Side-chain recognition between a nanobody and ferrous iron transport protein A

The starting design was a 122-residue nanobody (VHH), modelled against ferrous iron transport protein A from Acidimicrobiales. All structures and binding outcomes described here were predicted by computer, and none was measured.

Target sequence: MPLSDVAVGTTAVVRAVTPTDNRLEVRLEHVGFIPGTTVTVERRAPLGDPTVYVLRGYRLGLRRESARLIEVEVVETATSGPKGAHR

Starting nanobody sequence: QVQLQESGGGLVQAGGSLRLSCAASGTLSDFAPVGWYRQAPGKERELVASIFLDGSTNYADSVKGRFTISRDNAKNTVYLQMNSLKPEDTAVYYCAVVPLVVDVDDDDFRYWGQGTQVTVSS

Folding the sequences together gives this model.
Amino acid sequence: MPLSDVAVGTTAVVRAVTPTDNRLEVRLEHVGFIPGTTVTVERRAPLGDPTVYVLRGYRLGLRRESARLIEVEVVETATSGPKGAHR
Amino acid sequence: QVQLQESGGGLVQAGGSLRLSCAASGTLSDFAPVGWYRQAPGKERELVASIFLDGSTNYADSVKGRFTISRDNAKNTVYLQMNSLKPEDTAVYYCAVVPLVVDVDDDDFRYWGQGTQVTVSS
């Protein structure tokens, strides 16, 4: 799923970056978005954009247009309960 | 704003070593990550190495095992140790920093140094 769709408080792992050109790919690599990188969605700004992500020891504000280029897989969070199963 | 000054470039024979320095006029903790780029004549700039606030690093495949990036926060300086140099490493080397809030579609989101020439003769 795109990183831009991951909910606040969730941790995800980068699987791929889908840039429109090589210059954008290099920029995303420089900020630390490489396959296997763990990213936590910390908060959204009051207007819903940009979103603050935590990765590689630092906080990074990204706009939705940038975050949607990053394909991630959600890691199960400690606060997640079973979705409707057995209840 | 931050100003970056590269140093340590020069002429070296193949198989030799150089250590590049990137000194920042501001506090590097306000800018992470830090990257080294290079640009050979007629080519686009390529990211060679980057270092993040947690100390983790990334390298281009062409330099893995030969180049090492490191950071000294007390001196506001990032280093690139280049060993086993090859003629194809000949380029202008630039350091760049990323501010903590960016739009990656904005060409101006990185702050660049002036560059230092590295020339590796055969």

Residues are numbered sequentially along each chain, without an antibody numbering scheme. The nanobody lay across a target helix bearing Arg27, His30 and Val31, and the neighbouring stretch from Arg56 to Arg63. Its CDR1 and framework residues gathered around target His30, while CDR2 met the loop containing target Arg56. CDR3 formed backbone hydrogen bonds with target Gly61, set Val104 against target Leu24 and Leu28, and made salt bridges to target Arg27 and Arg63. Each variant was made from, and compared with, the best design so far, called the incumbent.

(1) The paired mutations P33L and V98G were predicted to be strongly deleterious. Binder Pro33 in CDR1 and Val98 in CDR3 had both rested against target His30 and Val31, with Pro33 also touching Tyr58. The variant could not be placed reliably on the target. Replacing proline and introducing glycine both tend to loosen a backbone, but the damage could not be assigned to either mutation.

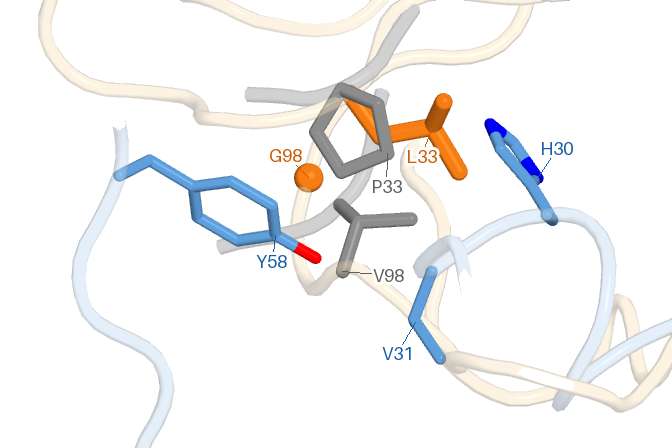
P33L and V98G laid onto the earlier pose near target His30, Val31 and Tyr58, with old side chains in gray, new ones in orange and target residues in blue. Here and below, any dashes link polar atoms that lie close in one sampled model; the discussion ignores those that don't recur across predictions.

(2) D54Q, in CDR2, scored far below the incumbent. Binder Asp54 had lain against target Arg56 and Gly57, sharing a backbone hydrogen bond with the arginine. With glutamine, no dependable binding mode emerged. Any side chain could in principle leave that backbone bond intact, so the aspartate may have mattered for its charge or for shaping the CDR2 turn.

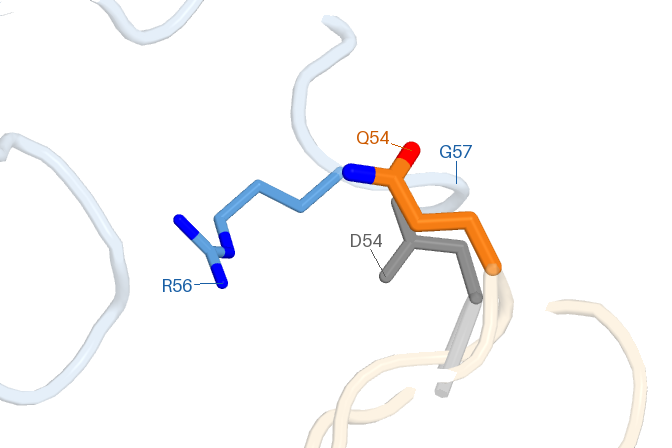
D54Q beside target Arg56 and Gly57.

(3) F52A was expected to hurt. The ring of binder Phe52 had covered target Val31, Gly32 and Arg56, and the alanine variant had no well-defined position on the target. Glycine leaves the backbone exposed for a flat ring to lie on, and a methyl group probably could not replace that cover.

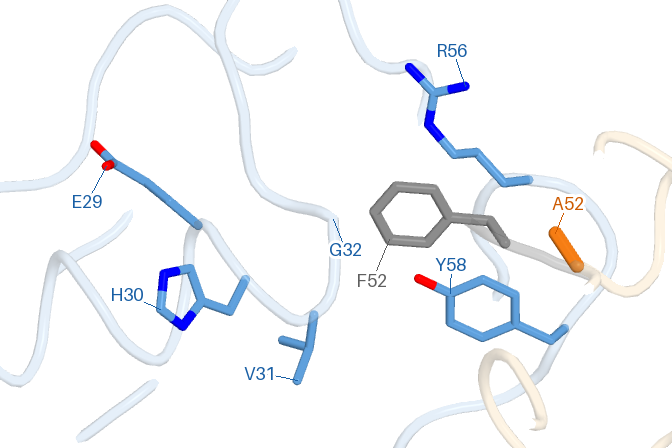
F52A with target Val31, Gly32, Arg56 and neighbouring residues.

(4) L53R was predicted to be neutral, and the starting design remained the incumbent. Binder Leu53 had packed against target Gly57 and Tyr58, and arginine did the same. Its aliphatic stem presumably stood in for leucine, with the charged tip reaching solvent.

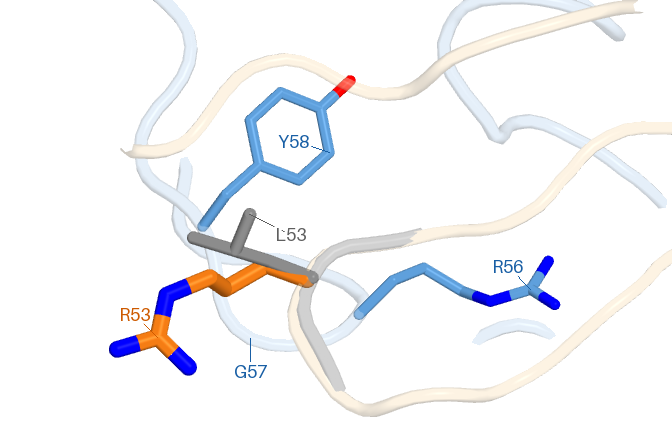
L53R near target Arg56, Gly57 and Tyr58.

(5) V101N, in CDR3, scored above the starting design and became the incumbent. Binder Val101 had leaned on target Gly61, which asparagine only grazed. Binder Leu100 and Val102 lost their backbone hydrogen bonds to Gly61, and Val104 lost one to target Ser66. In exchange, Val104 reached target Leu62 and binder Leu53 gained a backbone hydrogen bond with target Arg56. The benefit may have come from this resettling, since the asparagine itself contributed little contact.

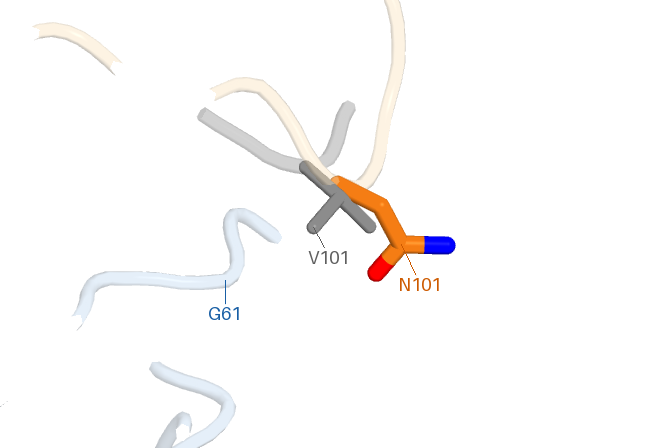
V101N beside target Gly61.

(6) Together, P33E and V104L were expected to hurt severely. Binder Pro33 had touched target Val31 and Tyr58, while Val104 had nestled among target Leu24, Leu28 and Leu62, its backbone hydrogen-bonded to Arg27. The variant's placement was uncertain. A charge on a nonpolar surface or crowding among the leucines could have been responsible, and the two effects were not separated.

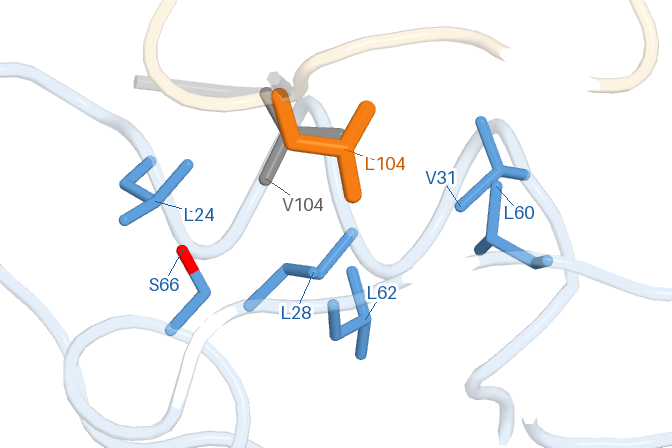
V104L among target Leu24, Leu28, Leu62 and neighbouring residues.

(7) The combination of V98I and L100P was predicted to be beneficial, and both mutations were carried forward. Binder Ile98 packed against target Val31 as valine had, and Pro100, like the leucine before it, only skimmed target Arg59. The contacts therefore did not explain the gain. Isoleucine may have filled its space better, or proline may have stiffened CDR3, but neither was tested alone.

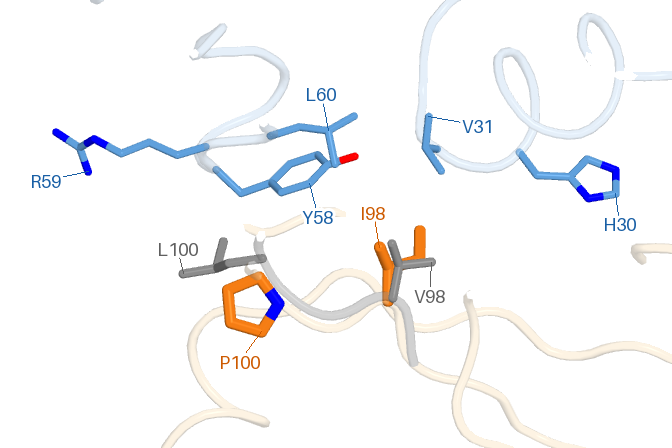
V98I and L100P near target Val31, Arg59 and neighbouring residues.

(8) P33D scored far below the incumbent. Binder Pro33 had rested on target Tyr58, and with aspartate there the complex was no longer confidently modelled. This mutation showed that a change at position 33 could be enough on its own. As leucine and glutamate had also appeared in poorly scoring variants, the proline's compact shape or its restraint of CDR1 was plausibly important.

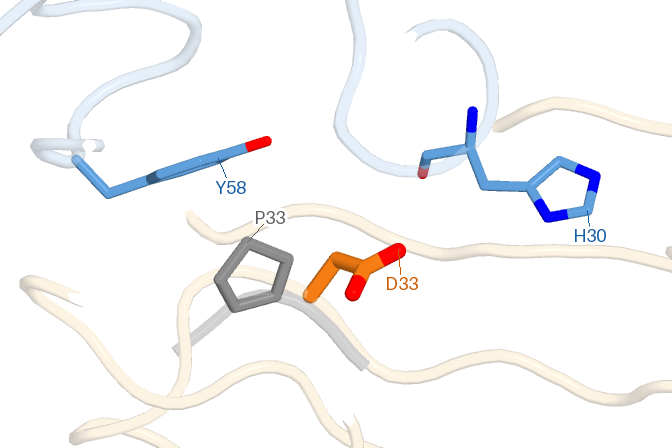
P33D near target His30 and Tyr58.

(9) F52D with S56T was predicted to be highly deleterious. In the incumbent, binder Phe52 spanned target Val31, Gly32, Arg56 and Tyr58, and binder Ser56 hydrogen-bonded to target Arg56. The variant gave no reliable arrangement. Loss of the ring was a likely cause, given the result with alanine, although the threonine's share remained unknown.

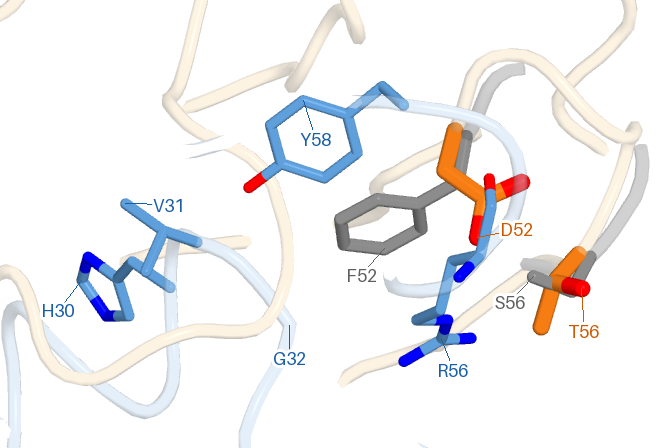
F52D and S56T laid onto the earlier pose near target Val31, Gly32, Arg56 and Tyr58.

(10) V104W was expected to hurt. Binder Val104 had fitted against target Arg27, Leu28, Val31 and Leu62, with a backbone hydrogen bond to Arg27. Tryptophan merely brushed Arg27, and the nanobody shifted so that its Val102 met Arg27, Leu28 and Val31 instead. The indole was apparently too large for the site, and the smaller valine compensated only in part.

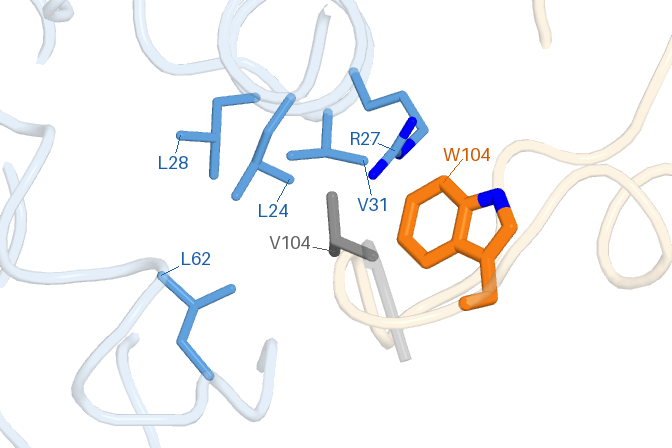
V104W with target Leu24, Arg27, Leu28, Val31 and Leu62.

(11) F109T, in CDR3, scored below the incumbent. Binder Phe109 had lain on target Arg27 and Val31, whereas threonine made no persistent contact. The nanobody gained contacts with target Glu29, His30 and Val31 elsewhere, but its Phe52 left target Tyr58, and its Leu53 and Asn58 lost hydrogen bonds to target Arg56. The penalty may have reflected this loosening of CDR2 more than the missing ring itself.

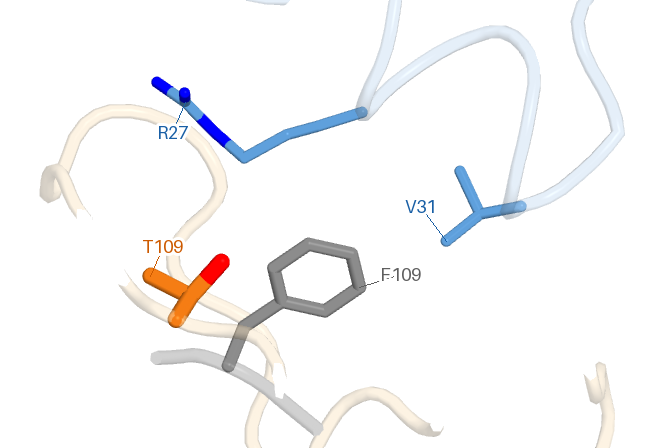
F109T near target Arg27 and Val31.

(12) D54N was predicted to be deleterious. Binder Asn54 kept both the packing and the backbone hydrogen bond that aspartate had made with target Arg56, so the contacts offered no explanation. Asparagine closely matches aspartate in shape but lacks its charge. Taken with the larger loss for glutamine, this suggested a preference for a short, acidic side chain beside the arginine.

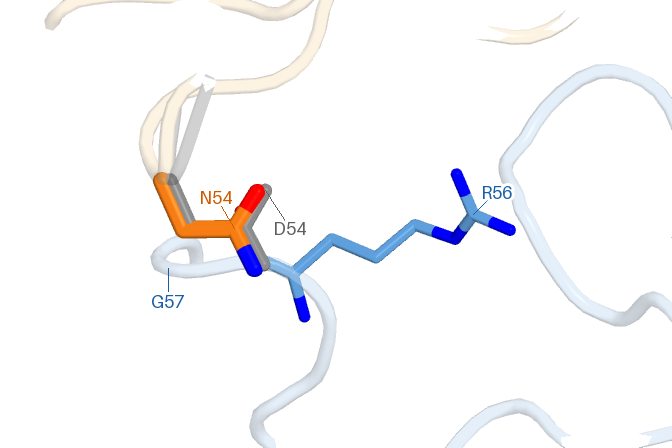
D54N beside target Arg56 and Gly57.

(13) T57W, in CDR2, scored below the incumbent. Both binder Thr57 and its replacement made only glancing contact with target Arg56. The added bulk thus brought no new packing, and the reason for the decline was not evident at the interface.

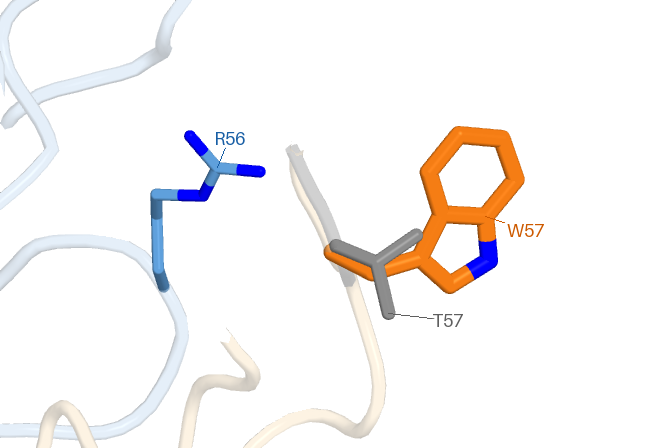
T57W near target Arg56.

(14) F52L was expected to hurt considerably. The contacts of binder Phe52 with target Val31, Gly32, Arg56 and Tyr58 gave way to a complex whose geometry was uncertain. Leucine is hydrophobic but neither flat nor aromatic. With alanine and aspartate also scoring poorly, the site appeared to call for the ring, and hydrophobicity alone seemed insufficient.

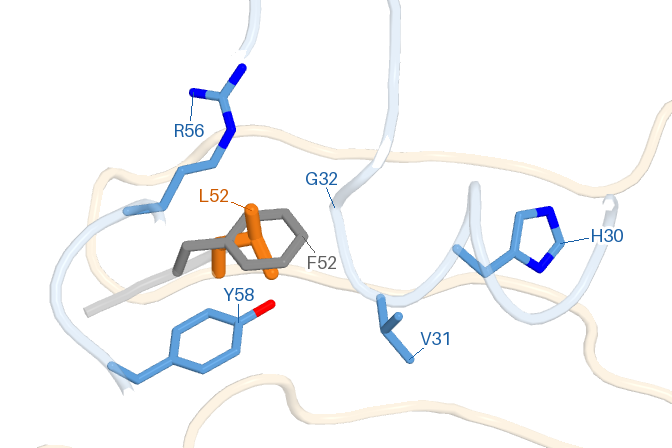
F52L with target His30, Val31, Gly32, Arg56 and Tyr58.

(15) F109N was predicted to be neutral and was not retained. Like threonine, asparagine gave up the packing of binder Phe109 on target Arg27 and Val31. The nanobody moved, bringing its Val102 onto Arg27, while its Val104 lost the hydrogen bond to Arg27 and the contact with target Leu62. The ring was evidently replaceable, with the cost perhaps depending on how the rest of the interface adjusted.

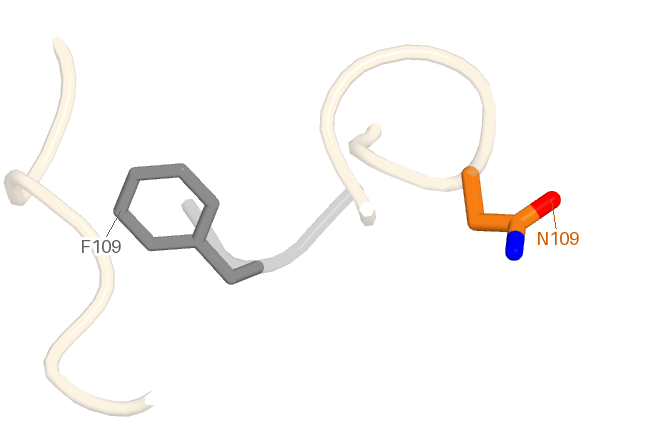
F109N, with the earlier binder laid onto the new pose and no target residue close enough to be drawn.

(16) N58D, in CDR2, was expected to help, and the variant became the incumbent. The hydrogen bond from binder Asn58 to target Arg56 turned into a salt bridge. Aspartate supplied a complementary charge with almost no change in size, which probably accounted for the gain. This mirrored position 54, where the reverse exchange near the same arginine had scored lower.

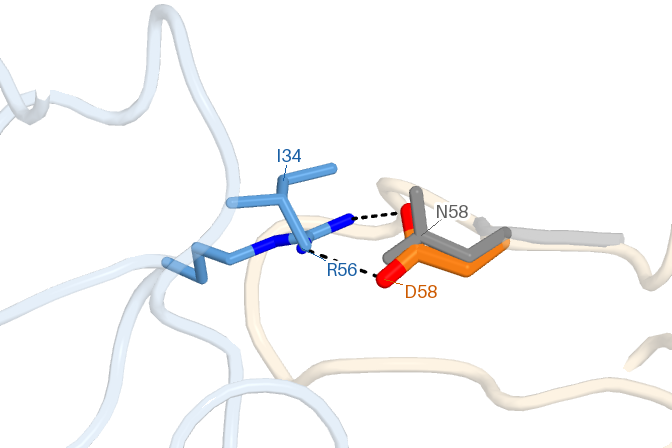
N58D near target Ile34 and Arg56.

(17) D107P, in CDR3, scored level with the incumbent and was not adopted. Binder Asp107 had formed a salt bridge with target Arg27, which proline scarcely touched. That ion pair may have been worth little in competition with water, or a stiffer loop may have offset its loss.

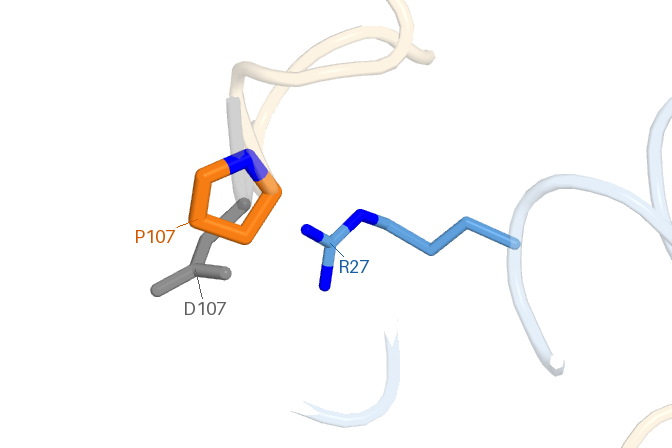
D107P beside target Arg27.

The best design overall was the incumbent from variant 16, which carried N58D, V98I, L100P and V101N. It scored far above the starting design, and its interface was predicted with confidence.

Final nanobody sequence: QVQLQESGGGLVQAGGSLRLSCAASGTLSDFAPVGWYRQAPGKERELVASIFLDGSTDYADSVKGRFTISRDNAKNTVYLQMNSLKPEDTAVYYCAVIPPNVDVDDDDFRYWGQGTQVTVSS

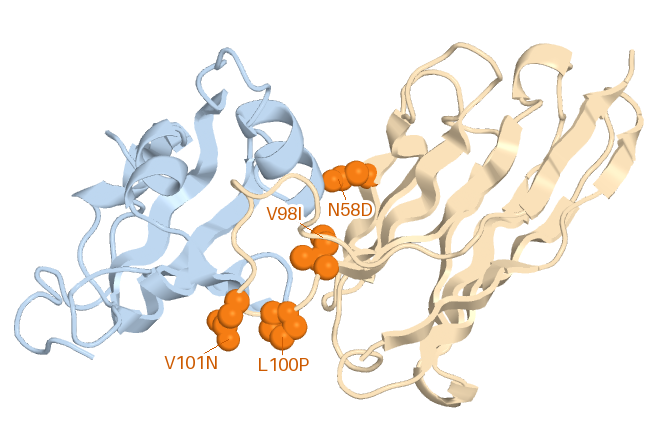
The final complex, with the target in pale blue, the nanobody in pale orange and side chains differing from the start as orange spheres.

The predictions favored a binder that surrounded target Arg56 with short acidic side chains, at binder positions 54 and 58, and laid the aromatic ring of Phe52 across target Val31, Gly32 and Tyr58. They also favored proline at binder position 33 against target Tyr58, and a compact valine at 104 against target Leu28, Val31 and Leu62. In CDR3, Asn101 was preferred to valine, and Ile98 and Pro100 were favored as a pair. The final model also held target His30 through binder Tyr37 and Arg110, and formed salt bridges from binder Glu44 to target Arg23 and from binder Asp103 to target Arg63, although none of these positions was mutated.

There was more latitude at binder positions 53 and 107, and at 109, which accepted asparagine but not threonine. The changes to avoid, according to the predictions, were replacing Pro33, removing the ring at 52, neutralizing Asp54, and placing tryptophan at 57 or 104.